Client: Which surface of the target does this binder cover?

Consultant: A mostly helical surface of the RNA polymerase sigma-70 factor from Odoribacter, where hydrophobic side chains lie among charged ones. The structures and outcomes here are all computed, with no experiment behind them.

Client: The target sequence is: MTFFEGLYRDYFTRTLFFAQQYLPDPEEAREIAQETFVTLWEKRTEIRPDLSVQAFILTIAKHKCLNVLRKKIAEQKYSDSLTARETMANYLALSDETFDTVQMQELEQLIGQALSELPEKTRIIYKMSRDQEMTYEEIAQEIDLSVKSVEYHMTKALAHMRYKLKDYLILLCFGLIPLLT

The starting design, a 70-residue minibinder, is: MIFDDDDDEDIVVELAIIFFELFIAAISSVSDDDDDDDGNLIIYYKLRRYLFFFRYLIFYVTGDGDFFFR

A model of the two together, with the target as the first chain:
């Protein structure tokens, strides 16, 4: 499997999830996720292995979503429909580049550090479950372990991830408090 | 069982999820006016950003991300 095929397998589902937050039409979101990986292939020599690949992929996806939203805004000009208001709200929410870029880089660095602290087998099993959406039975078949052993590795991985990421989760909750005032 | 030492982290994550769910429910119940006014629009944009990052983080710390990935 090539390096790029591995990136597609590891990140397509999360890229689709990202597009779906801003593009309610499922077919459009899937098209954007696919186009993101076409663009990623074209820019494959610009991928820095020492930096978050997920943040790079999402930057590409963000720009494509913005282009779609801009087109929809132009098509819905002078409309006061719920759809037109949703489109404008999604465009404005996505266009604040400073918050998305810095926050995503920080989060990806914390996740990467936490993953690097896991034993190699545990890390591989965790990524199969989370990045490739494999069931524990599928993982057990792939690495020739019992399902119970896969469950053990996942339990240890999740406990570690909770420990490393809890403070950031709390900070996100406190970031919501000013919105109430 | 191996959960004895990890219970504090599990409780923190569970409380954060509950807080976030109550916050979303409170915002949904207050937004009976869906029109674009300045205050509501600003809150909605900031909320969608926090929703994305919150859901992204929850995905990495839970065994089931169904609630936040649907």

How do they meet?

Consultant: Binder helix 1 lies along the target's C-terminal region, from R162 to L180. Helix 2 shares that region and also reaches the target around F17, M104 and R130, with a loop following it.

Client: Is the binder mutant F52V, F59M, D64N an improvement or a regression from the start?

Consultant: Neither; it is predicted to perform on par, so the start remains the current lead. In helix 2, the smaller V52 gives up target F18 and M104, keeps Q21 and meets Y22. M59 retains the backbone hydrogen bond to target R130, while loop position 64 stays peripheral. Both phenylalanines seem replaceable here.

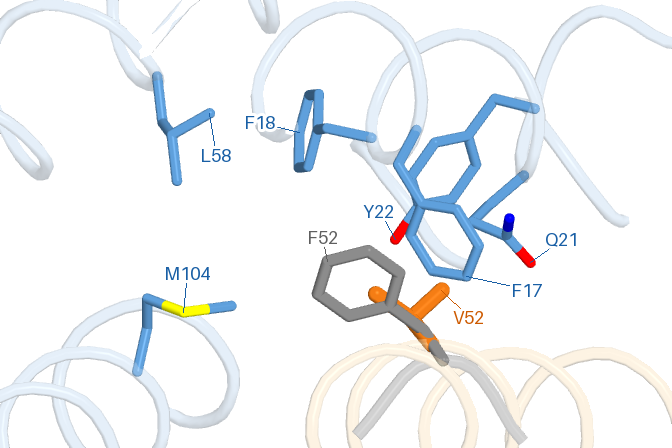
F52V near target F18, Q21, Y22 and M104, with the old side chain gray, the new one orange and target residues blue. In every panel, a dashed line is a polar contact in that particular model; some don't hold up in repeat predictions, and the text doesn't count them.

Client: Is the Y50N, G63M mutant a poorer binder?

Consultant: No, an equivalent one in the predictions, and the current lead stays. In helix 2, N50 keeps target L176 but loses L172 and G175, while loop residue M63 settles against target L158. Loss and gain may offset each other.

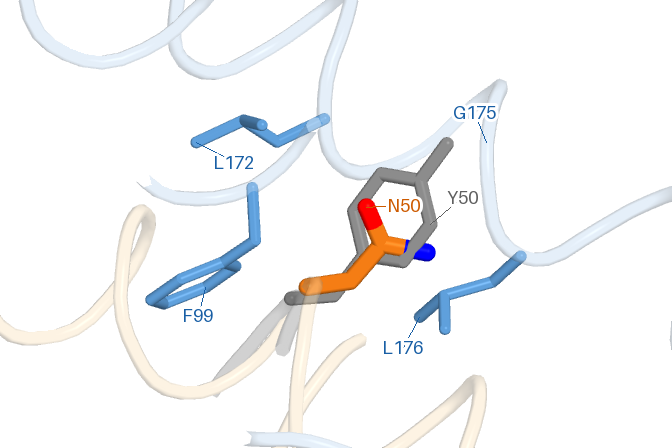
Y50N beside target L172, G175 and L176.

Client: Verdict on E9D with V61M?

Consultant: Beneficial, as modelled, and this becomes the current lead. In helix 1, the shorter D9 forms a salt bridge with target K166. At the end of helix 2, M61 keeps the backbone hydrogen bond to target R162 and trades M161 for L169. Either the charge pair or the longer, flexible hydrophobic side chain could be responsible.

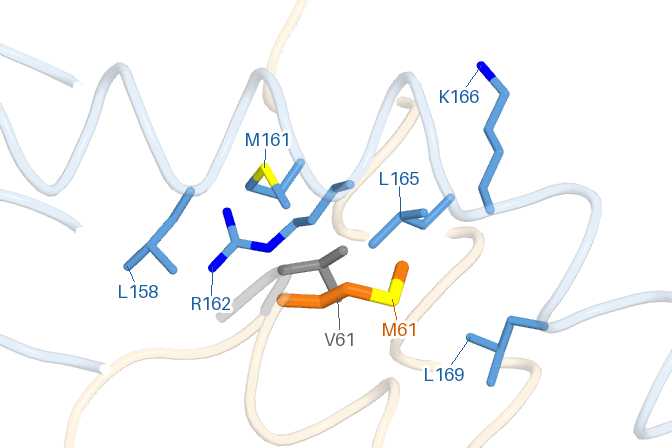
V61M among target M161, R162, L165 and L169.

Client: Does F23Y with Y56W improve binding or set it back?

Consultant: It sets predicted binding back. Y23 in helix 1 adds a hydrogen bond to the backbone of target L176. In helix 2, however, W56 loses tyrosine's hydrogen bond to target E108 and its contacts with F17 and I111. Reaching target R14 and Q54 apparently does not compensate.

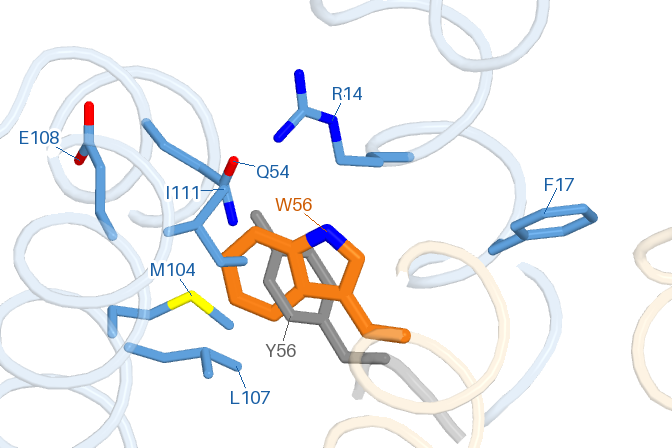
Y56W with target R14, M104, E108 and I111.

Client: Does D10E, L41I, Y60K bind less well than the current lead?

Consultant: No, it is expected to bind better, and all three edits carry forward. Near the end of helix 2, K60 exchanges a hydrogen bond to target R14 for a salt bridge with D131, keeping the I111 contact and the backbone bond to Y126. Lysine plausibly suits this spot by offering a hydrocarbon stem and a charged tip. Its share is uncertain, since I41 also moves from target M88 and L92 to A89, and E10 loses a salt bridge with target R162.

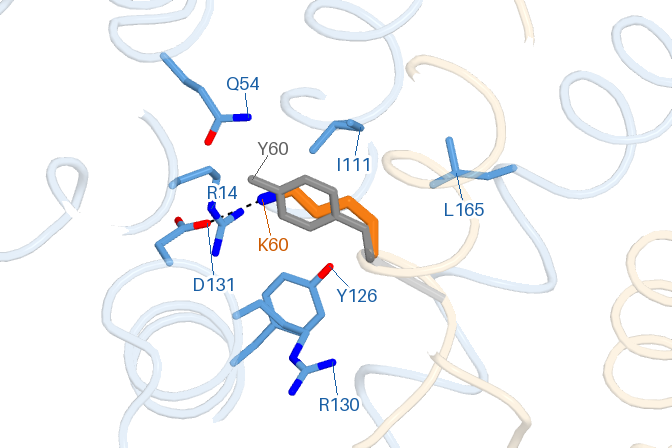
Y60K with target R14, I111, Y126 and D131.

Client: What is the verdict on F19I, F53Q, T62W?

Consultant: Strongly detrimental, by prediction. In helix 2, polar Q53 hydrogen-bonds to target Q103 but loses the ring's contacts with D100 and M104. In the loop, W62 gives up a backbone bond to target R130 and lies against R162 and L169. I19 still meets target C173, so the other two edits seem likelier causes.

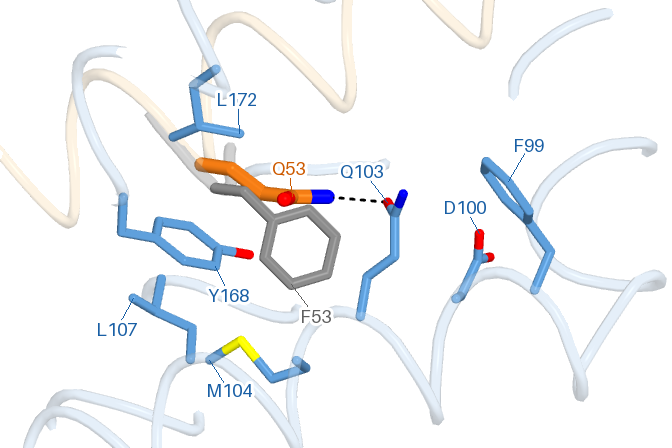
F53Q near target D100, Q103 and M104.

Client: Is L47H, F53W, Y56A a step forward or back?

Consultant: A step back in modelled binding. Along helix 2, H47 rests against target L179, and W53 keeps target Q103 and M104 but loses D100. A56 has no lasting contact, whereas tyrosine reaches target Q54, L107, I111 and E108. That loss probably matters, though it is not isolated.

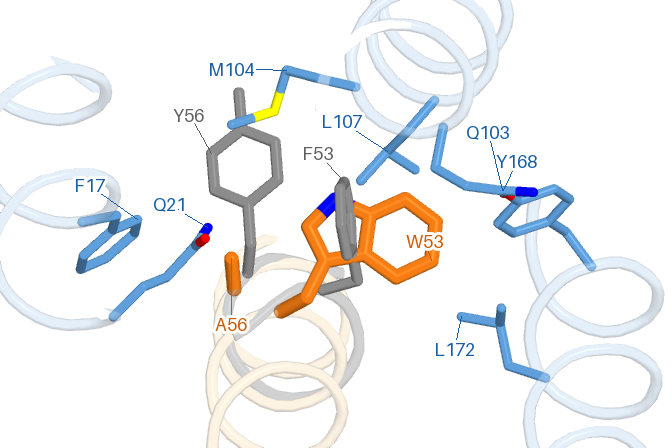
F53W and Y56A with target Q103, M104 and L107.

Client: Is V12P with Y56N a poorer binder?

Consultant: Yes, a far poorer one, as predicted. No reliable bound arrangement emerges, so there are no new contacts to interpret. Proline may disrupt helix 1 where V12 meets target I170, and asparagine is probably too short to replace Y56 against target I111 and E108.

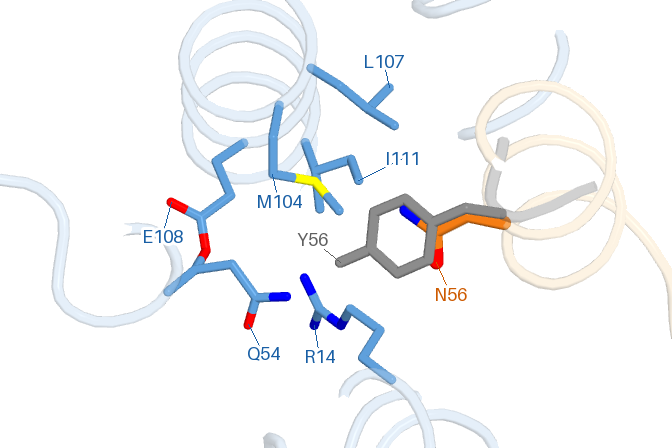
Y56N with target L107, E108 and I111.

Client: Your verdict on Y45W, F54W, K60Y?

Consultant: Detrimental to computed binding. In helix 2, W45 keeps target A93, and W54 adds target C173 to L169. Y60 regains the bond to target R14 but forfeits the D131 salt bridge. This fits a preference for lysine, although the tryptophans could also contribute.

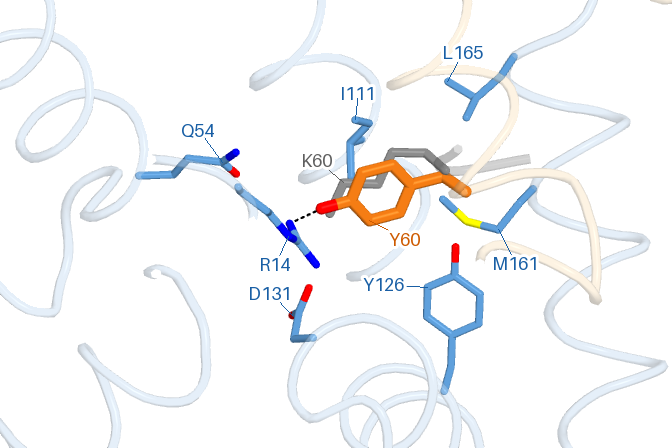
K60Y with target R14, Y126 and D131.

Client: Improvement or regression for Y56S, F59Y, G63N?

Consultant: A predicted regression. Y59 preserves the contacts with target R130, and N63 adds a hydrogen bond to target Y136. S56, however, only grazes target R14 and L107. Serine has a hydroxyl, but seemingly cannot deliver it to target E108 without tyrosine's length.

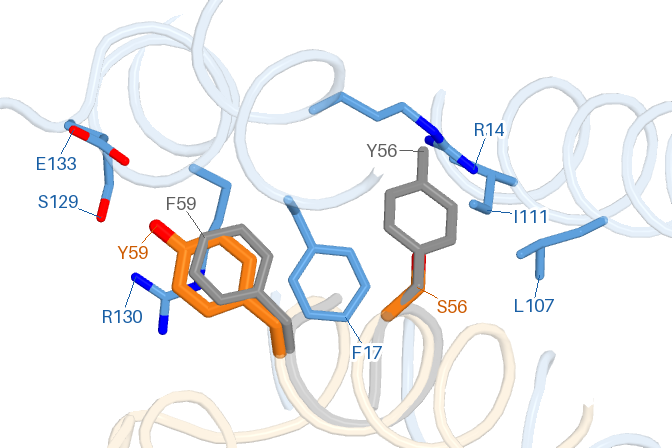
Y56S and F59Y near target R14, L107 and R130.

Client: Does D9I with R49K weaken binding?

Consultant: Yes, in the predictions it does. Uncharged I9 lies against target R162 and Y163 but cannot form the K166 salt bridge. In helix 2, R49 rests on target D100, which K49 merely brushes. Either loss could explain the result.

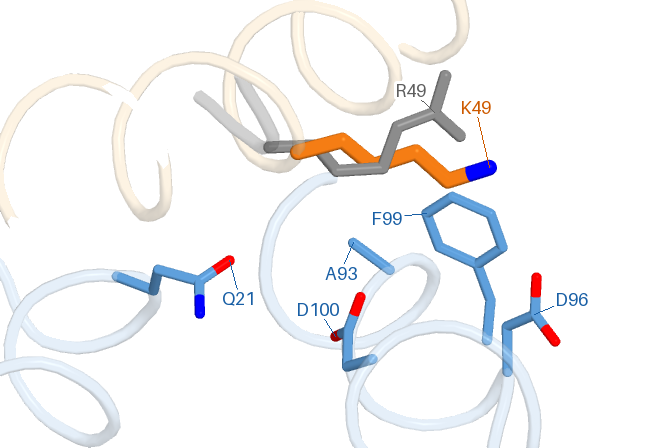
R49K near target D96, F99 and D100.

Client: Verdict on D9Q with A16F?

Consultant: Detrimental, as modelled. Q9 keeps target R162 but loses the K166 salt bridge, suggesting that polarity cannot replace charge. F16 loses alanine's contact with target L169, and binder V12 and V13 lose contacts too, so the larger ring may unseat helix 1.

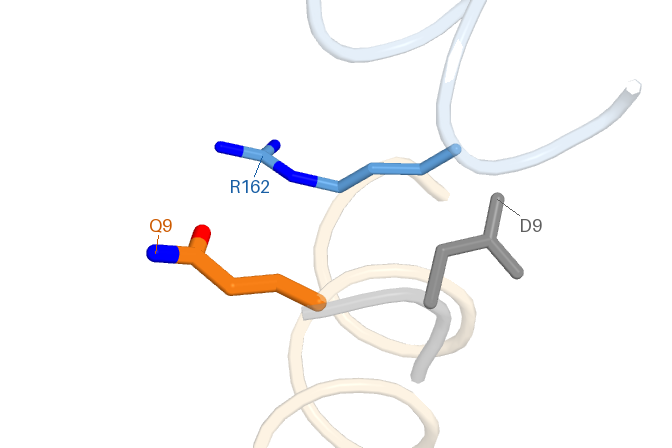
D9Q beside target R162, with the old binder laid onto the new pose.

Client: Is R49H with L57W a gain or a loss?

Consultant: A large loss in predicted binding. The binder cannot be placed with confidence, so any explanation is tentative. L57 in helix 2 sits among target L165, Y168 and L169, where tryptophan may be too bulky, and H49 may lack arginine's reach toward target D100.

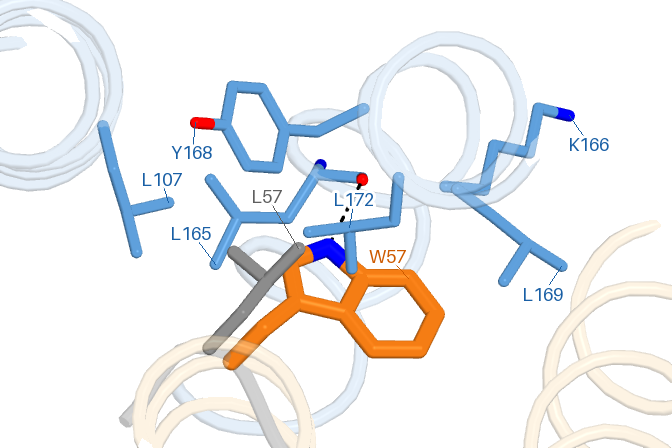
L57W among target L165, Y168 and L169.

Client: Is K46Y, R49K, L57F poorer than the current lead?

Consultant: Yes, it is expected to bind less well. Y46 keeps target L179, while K49 leaves target D100 for F99 and the D96 backbone. F57 adds target L107 and L172 to leucine's contacts. Those gains do not explain the decline; crowding or the missing arginine might.

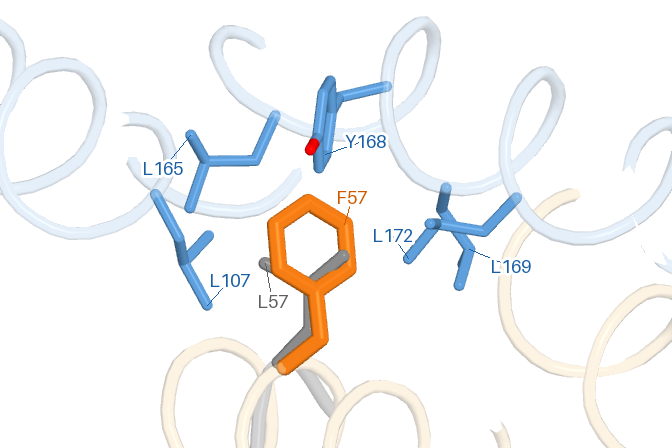
L57F with target L107, L165, Y168, L169 and L172.

Client: How do you judge F54Y, Y56W, D66F?

Consultant: Detrimental, by prediction. Y54 still meets target L169, and loop residue F66 only skims target R162. W56 touches target E108 without hydrogen-bonding to it and loses I111, again suggesting that tyrosine fits this site better.

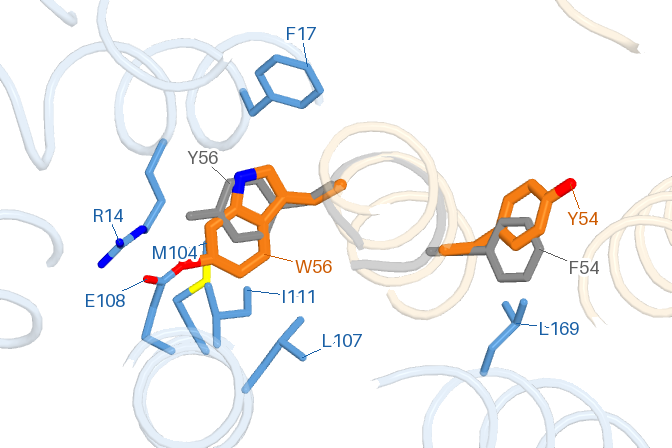
Y56W and F54Y with target E108, I111 and L169.

Client: Is F23Y, Y44F, K46I an improvement or a regression?

Consultant: Neither; modelled binding is about the same, and the current lead stays. Y23 again bonds to the target L176 backbone. In helix 2, F44 loses target A89 and I46 keeps target L179. F23Y appears tolerable, which points toward Y56W as the problem in their earlier pairing.

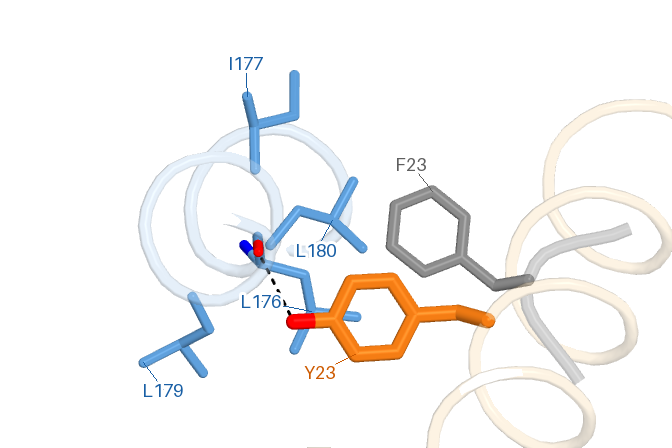
F23Y beside target L176 and L180.

Client: Is S29K, Y45K, L57A a poorer binder?

Consultant: No, it is predicted to be far better and becomes the current lead. In helix 1, K29 reaches target L180 and the T181 backbone, where serine has no steady contact. K45 trades target A93 for a hydrogen bond to the D96 backbone. A57 keeps only target Y168. The pose shifts, and binder D8 takes over the salt bridge to target K166 from D9. Alanine may make room for this shift while the lysines secure it, but no edit can be credited alone.

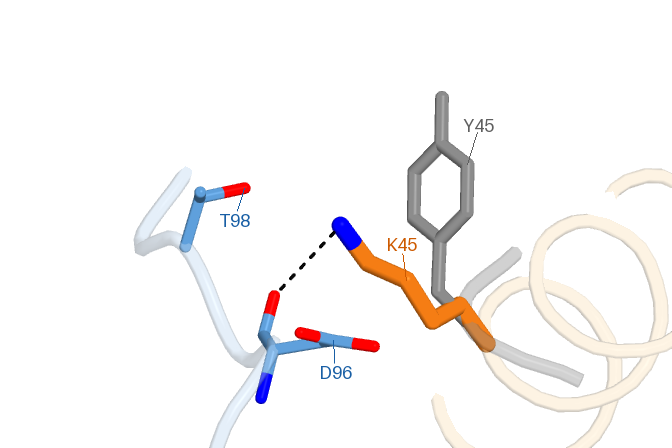
Y45K near target D96 and T98, with the old binder laid onto the new pose.

Client: Verdict on V12L with G63P?

Consultant: Detrimental in the predictions. L12 meets target K166 and I170 in place of valine's partners, R162 and L169, and P63 rests on target L158. Binder D8 loses contacts as D9 regains the bridge to target K166. The larger leucine may displace helix 1, or proline may constrain the loop.

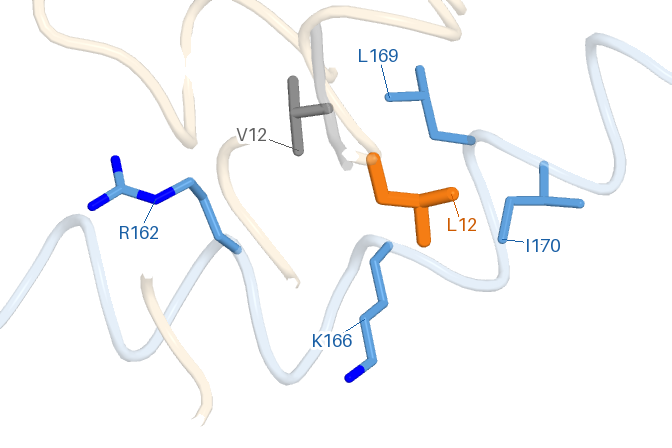
V12L among target R162, K166, L169 and I170.

Client: Which design comes out best overall?

Consultant: The one carrying E9D, D10E, S29K, L41I, Y45K, L57A, Y60K and V61M. It is predicted to bind far better than the start, with a confidently modelled interface.

Its sequence is: MIFDDDDDDEIVVELAIIFFELFIAAISKVSDDDDDDDGNIIIYKKLRRYLFFFRYAIFKMTGDGDFFFR

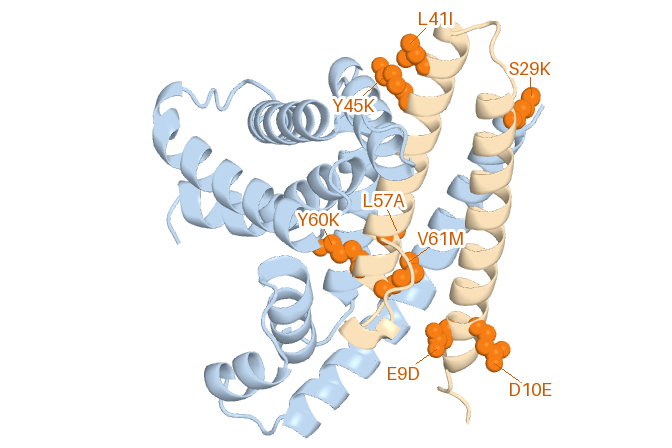
The final complex, with the target pale blue, the binder pale orange and side chains that differ from the start as orange spheres.

Client: What does this target want from a binder?

Consultant: The predictions favor a hydrophobic helix 2 with well-placed polar groups, although grouped edits make each preference an inference. Keep Y56, which lies against target M104 and L107 and bonds to E108, and F53 against target Q103 and M104. Keep position 57 small and M61 against target L165 and L169. Around them, the favored design has K60 paired with target D131, R49 with target E97, and backbone bonds from binder positions 60 to 62.

On helix 1, the predictions favor a compact V12, hydrophobic side chains facing target L169 to I177, and an aspartate within reach of target K166. Lysines at binder positions 29 and 45 offer hydrogen bonds to the target's backbone. The predictions argue against replacing Y56 or R49, putting large rings at 16 or 57, or placing proline inside helix 1.